Substitutions in a nanobody against an HPt domain-containing protein

The target was an HPt domain-containing protein from Rhodovarius crocodyli, or possibly one domain of it: MTRAYEAIDKIRSEVSTDYAGHQPSAVELSRLRSSLHALRGAASHVSDALPLSHCTPELLQAEGTILLAATAEVQAFRRRHPLGRRAA

The starting design was a nanobody of 117 residues: QVQLQESGGGLVQAGGSLRLSCAASGSTVSDLIVGWYRQAPGKQRELVAVITIQATNYADSVKGRFTISRDNAKNTVYLQMDSLRPEDTAVYYCNAIRLGYGPTSYWGQGTQVTVSS

In silico complex, binder last:
Amino acid sequence: MTRAYEAIDKIRSEVSTDYAGHQPSAVELSRLRSSLHALRGAASHVSDALPLSHCTPELLQAEGTILLAATAEVQAFRRRHPLGRRAA
Amino acid sequence: QVQLQESGGGLVQAGGSLRLSCAASGSTVSDLIVGWYRQAPGKQRELVAVITIQATNYADSVKGRFTISRDNAKNTVYLQMDSLRPEDTAVYYCNAIRLGYGPTSYWGQGTQVTVSS
């Protein structure tokens, strides 16, 4: 069963791989990494709370919202820096 | 503790516009993931829009008609709803999740939006 923090870690890895050495996006990629780090932290805290709360609908909803937020951050970044470019 | 106060709901004719407000206290809105949800009678609550650190996202049913935004000076998140349709009728709730802290989500009380044809 995949938790949001695990899904976010996968997204972070994919973005880092896809944009490795991509000079035009380097500054914005650094900002994205910081944003995803914060979202991953929030997702980890939800995951820690789920067993204690017997997986309440509210915590499950929060987990889904955090994952959607991380997805939105990456989607916006990818729209600004499409991967059709090979070299700067 | 984060508290959220919604306002701006009401009755509007189809094709009209409303702006919902979600005023936050207890945290800076820039430290929050804020979402607008809605629940129509007999239906499940659904996410309408979310504003994150640097991005926004929308449900397909409202894309192009609704705009979520943040005013840090007023510590408030807005949902601008244009081209309203009867199927947008629902109670609208804002929800906030604090970044960097334990995972407490916070909800407003809800505000009714009714779109008449």

Residues are numbered sequentially along each chain, without an antibody numbering scheme. All structures and binding outcomes here came from computation, and none was measured.

The site lay on the target's helices. Binder residues 52 to 55, in CDR2, gathered around target E73 and hydrogen bonded to it, mostly through their backbone. I33 of CDR1 rested against target L39, I66 and A69, while in CDR3, I97 met target A62, T65 and I66, and P103 met H45, V46 and A49. The framework also took part, with Y37 hydrogen bonding to target T65 and L47 touching L68. Each round altered the parent, meaning the best design so far, and was compared with it. All substitutions were in the binder.

Round 1 combined A55V in CDR2 with L99W and Y101F in CDR3, and was predicted to be strongly deleterious. In the parent, A55 had fitted against target A72 and E73, L99 had touched L39, and the backbone of Y101 had bonded to H45. The variant could not be placed reliably. Larger side chains at 55 or 99 may have crowded the helices, but no single substitution could be blamed.

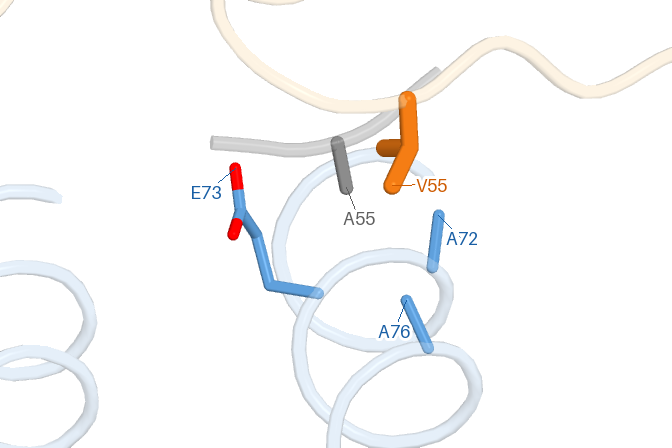
A55V beside target A72, E73 and A76, with the old side chain gray, the new one orange and target residues blue. The close-ups each come from a single predicted structure, whose polar contacts are dashed; the text goes by what most predictions agree on, which may be fewer bonds.

In round 2, I53F, Q54G and A55G in CDR2 together gave a far poorer predicted binder. All three original residues had made backbone hydrogen bonds to target E73, and I53 and Q54 had also reached S35. No dependable model of the complex emerged. Adjacent glycines may have loosened the loop, although the substitutions could not be judged separately.

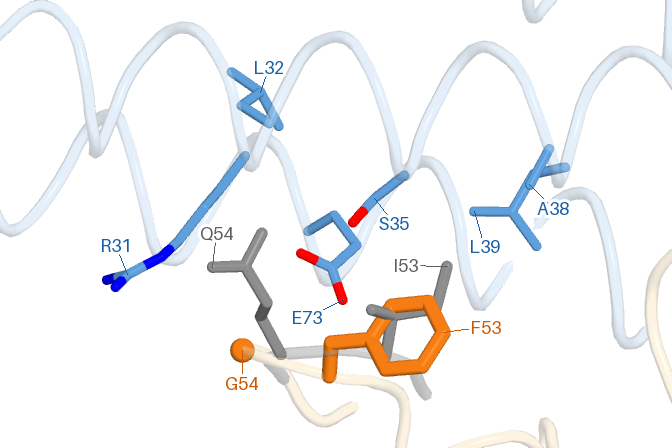
Q54G and I53F with target R31, S35, L39 and E73.

Round 3 tried I33V in CDR1, which was predicted to be neutral. The shorter valine kept the contact with target A69 but no longer reached L39 or I66, suggesting that the full length of isoleucine was dispensable. The starting design remained the parent.

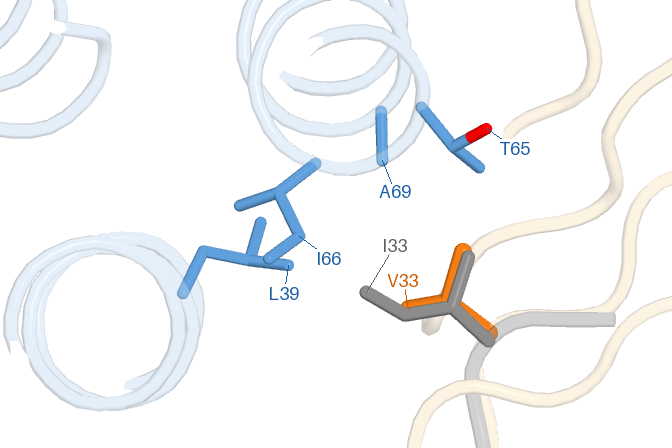
I33V with target L39, T65, I66 and A69.

I33T, in round 4, was computed to be highly unfavorable, and left the binding arrangement uncertain. Threonine is about the size of valine but has a hydroxyl in place of a methyl group. Since valine had been tolerated, the likely problem was a polar group facing the nonpolar target residues L39, I66 and A69.

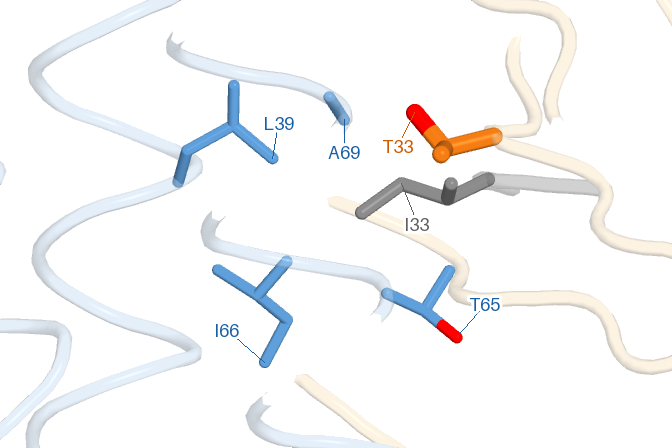
I33T with target L39, T65, I66 and A69.

Round 5 made I53F alone, and it was predicted to be beneficial. Isoleucine had rested on target S35, whereas phenylalanine spread across S35, L39 and E73 and preserved the backbone bond to E73. The broad ring probably covered this surface more fully. The loss in round 2 therefore seemed to involve the glycines. I53F was carried forward.

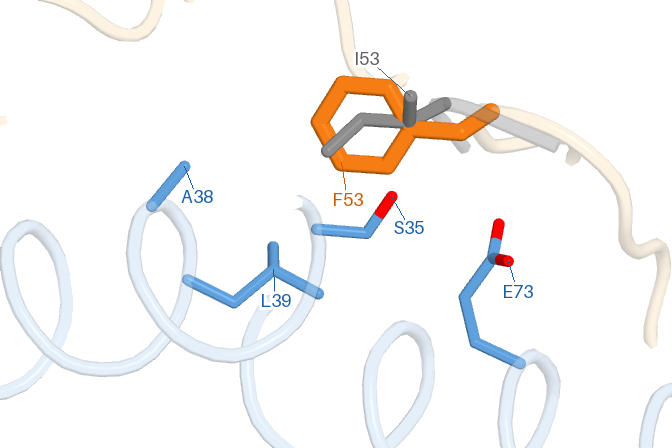
I53F with target S35, A38, L39 and E73.

In round 6, the CDR2 substitutions T52S, Q54D and A55G were together expected to enhance affinity. S52 kept threonine's contacts with target A69 and E73 and added a hydrogen bond to E73 that the parent lacked. D54 formed a new salt bridge with target R31, though its negative charge also lay near E73. G55 gave up alanine's side-chain contacts, and binder I33 drew away from A69, but the backbone bonds from 54 and 55 to E73 survived. The new polar interactions plausibly outweighed these costs, and all three substitutions entered the parent.

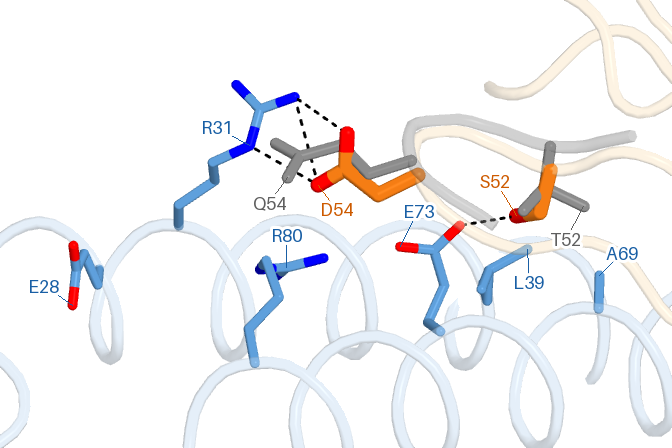
Q54D and T52S with target R31, A69, E73 and R80.

Round 7 introduced S105K in CDR3, a substitution predicted to be harmless. Serine had only grazed target A62, and lysine found no lasting partner. Elsewhere, binder R45, L47 and V50 gained contacts with target Q61 or T65, while L47 left L68 and S52 lost some packing. With no net advantage, the lysine was not kept.

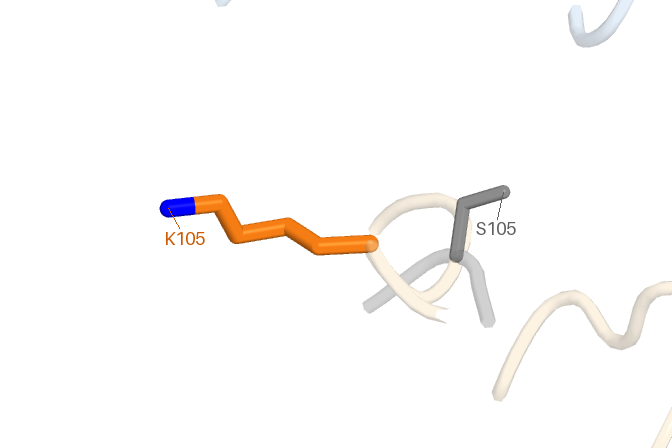
S105K, with the old binder overlaid on the new pose and no target residue near enough to draw.

F53N and N57Q in CDR2, joined by P103Q in CDR3, were predicted to be very harmful in round 8. Both glutamines made closer contact than their predecessors: Q57 lay against target L68 and A72 and hydrogen bonded to Q75, and Q103 met H45. N53, however, retained only the backbone bond to E73. Losing the ring's cover of S35 and L39 may have outweighed those gains, although it was not tested alone.

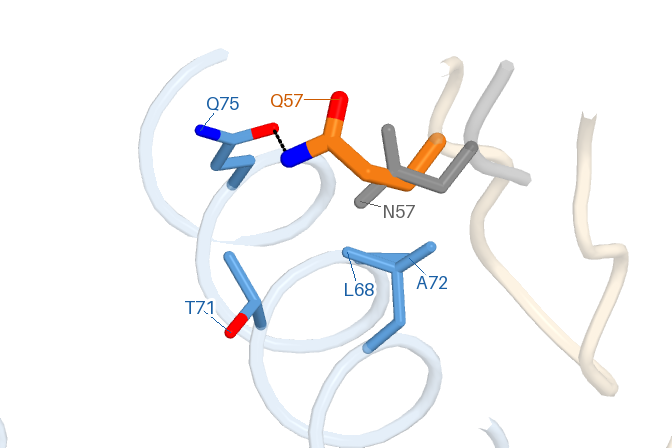
N57Q with target L68, T71, A72 and Q75.

Round 9 combined F53D with Y101R and G102S in CDR3, and was expected to reduce affinity greatly. The variant had no trustworthy bound model. Y101 and G102 had made little contact in the parent, so suspicion fell mainly on D53, which would put a negative charge beside nonpolar target L39 and acidic E73.

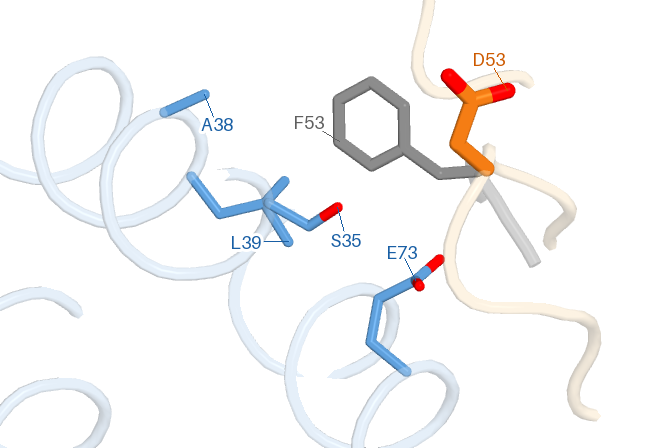
F53D with target S35, A38, L39 and E73, the variant overlaid on the earlier design's pose.

In round 10, the reversions S52T and D54Q, together with Y101R, made a much poorer predicted binder. T52 matched serine's contacts, and R101, like tyrosine, had no stable partner. Q54 could not maintain the salt bridge to target R31. Binder F53 also slipped off S35 and L39, and G55 lost its bond to E73. New contacts with target T65 and A69 apparently did not compensate for this disturbance of CDR2.

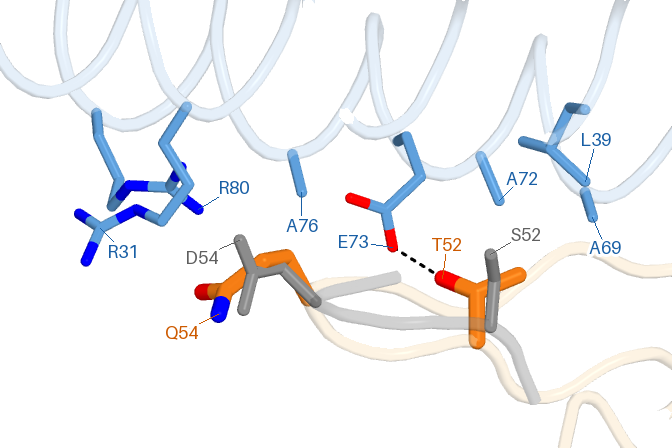
S52T and D54Q with target R31, A69, E73 and R80.

Round 11 tested L99E in CDR3, which was computed to be strongly unfavorable. Leucine had lightly brushed target A38, L39 and A42, and glutamate settled against A38. These nonpolar residues offered no partner for a carboxylate, so the penalty probably came from partly shielding a charge from water.

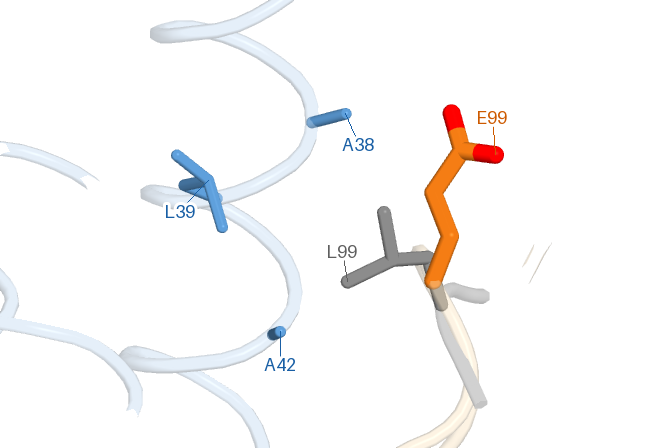
L99E with target A38, L39 and A42.

The round 12 set, D54N, Y101N and G102T, was predicted to be deleterious. N54 hydrogen bonded to target E73 but gave up the salt bridge to R31, while residues 101 and 102 merely exchanged a faint contact with H45. Despite some added packing elsewhere, binder F53 left L39 and G55 lost its bond to E73. The resemblance to round 10 suggested that aspartate helped position the loop.

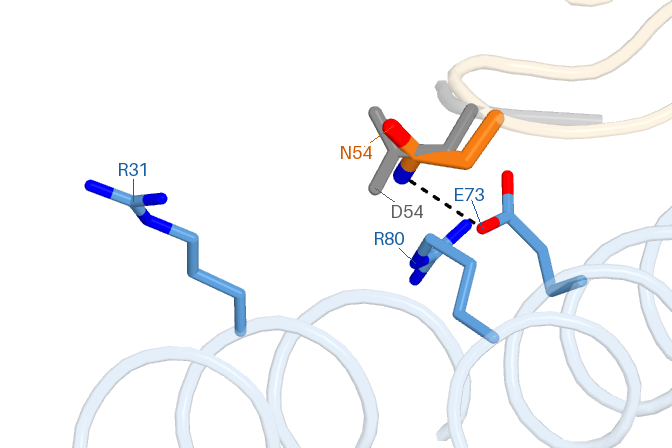
D54N with target R31, E73 and R80.

Round 13 changed only that residue, through D54F, and was expected to reduce affinity. The ring lay against target R31 and E73, and the backbone bond persisted, but the salt bridge was gone. Pairing with R31 thus appeared to be worth more than added packing and relief from the like charge of E73.

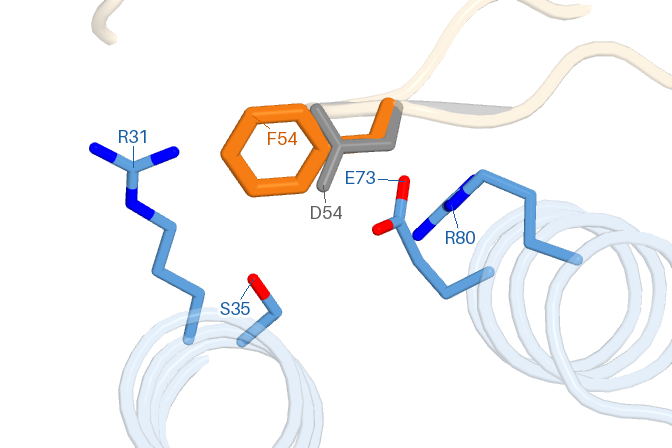
D54F with target R31, S35, E73 and R80.

In round 14, T56I in CDR2 with L99V and G102S in CDR3 was computed to be unfavorable. Residues 56 and 102 stayed at the margin, skimming target A72 and H45, respectively. V99 made firmer contact with A42 than leucine had, and binder I33 and P103 also gained packing. The contacts did not explain the decline.

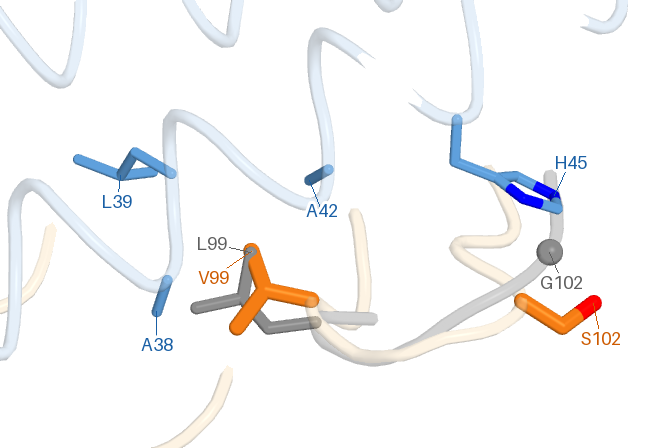
L99V and G102S with target A38, L39, A42 and H45.

Round 15 made N57I in CDR2, and it was predicted to be helpful. Asparagine had hovered at the edge of target L68, T71, A72 and Q75, whereas isoleucine sat firmly on L68, T71 and A72. Binder I33 regained A69, and V50 gained T65 and A69. A hydrophobic side chain seemed to suit this largely nonpolar helix face, and N57I joined the parent.

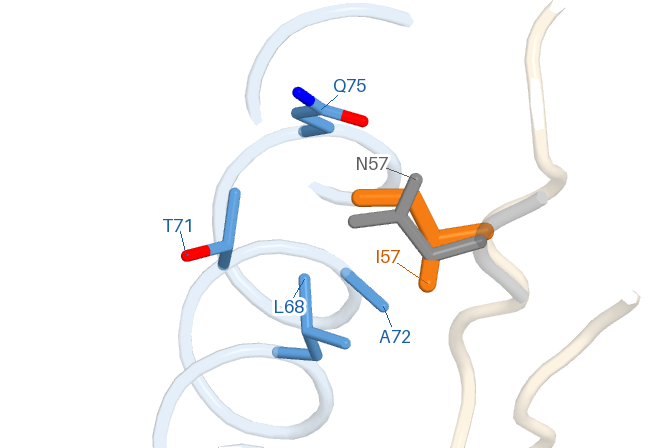
N57I with target L68, T71, A72 and Q75.

S52E, F53P and I57L, combined in round 16, were predicted to be severely harmful, and no credible complex was obtained. Glutamate would bring a like charge to target E73 where serine had hydrogen bonded. Proline would remove both the ring and the backbone NH available to E73. Either could account for the outcome, so the effect of leucine on the contacts with L68, T71 and A72 remained unknown.

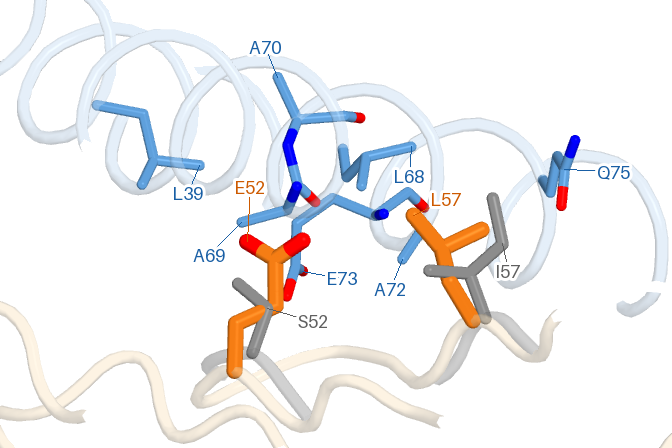
S52E and I57L with target L68, A69, A72 and E73, the variant overlaid on the earlier design's pose.

The best design overall came from round 15 and carried T52S, I53F, Q54D, A55G and N57I, all in CDR2. It was a far better predicted binder than the start, with a confidently modelled interface. Its sequence was: QVQLQESGGGLVQAGGSLRLSCAASGSTVSDLIVGWYRQAPGKQRELVAVISFDGTIYADSVKGRFTISRDNAKNTVYLQMDSLRPEDTAVYYCNAIRLGYGPTSYWGQGTQVTVSS

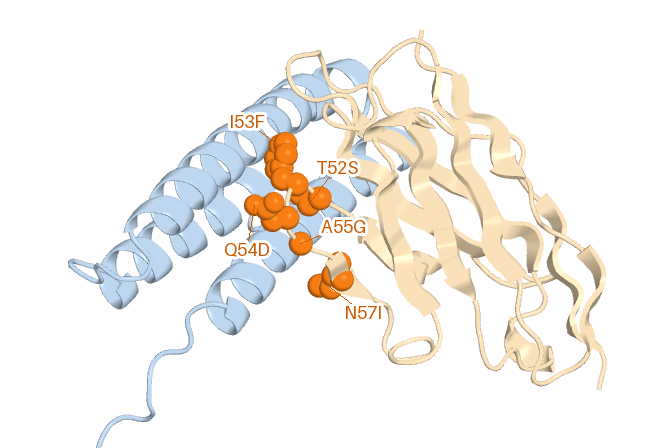
The final complex, with the target pale blue, the binder pale orange and side chains differing from the start shown as orange spheres.

Against this target, the predictions favored a CDR2 that held E73 through the backbone of binder residues 53 to 55 and a small hydroxyl side chain at 52. They favored an aromatic ring at 53 over target S35 and L39, aspartate at 54 paired with R31, and isoleucine at 57 against L68, T71 and A72. Serine at 52 and glycine at 55 were supported only in combination with that aspartate. Binder positions 33 and 99 appeared to need nonpolar side chains, with isoleucine or valine serving at 33 and leucine retained at 99. Y37, L47, V50, I97, P103 and W107 completed the modelled interface but were never varied alone. The predictions argued against polar or charged groups facing the patch around target L39 and against giving up the salt bridge to R31. Less directly, they also disfavored adjacent glycines, a proline at 53, or further acidic residues in the loop beside E73.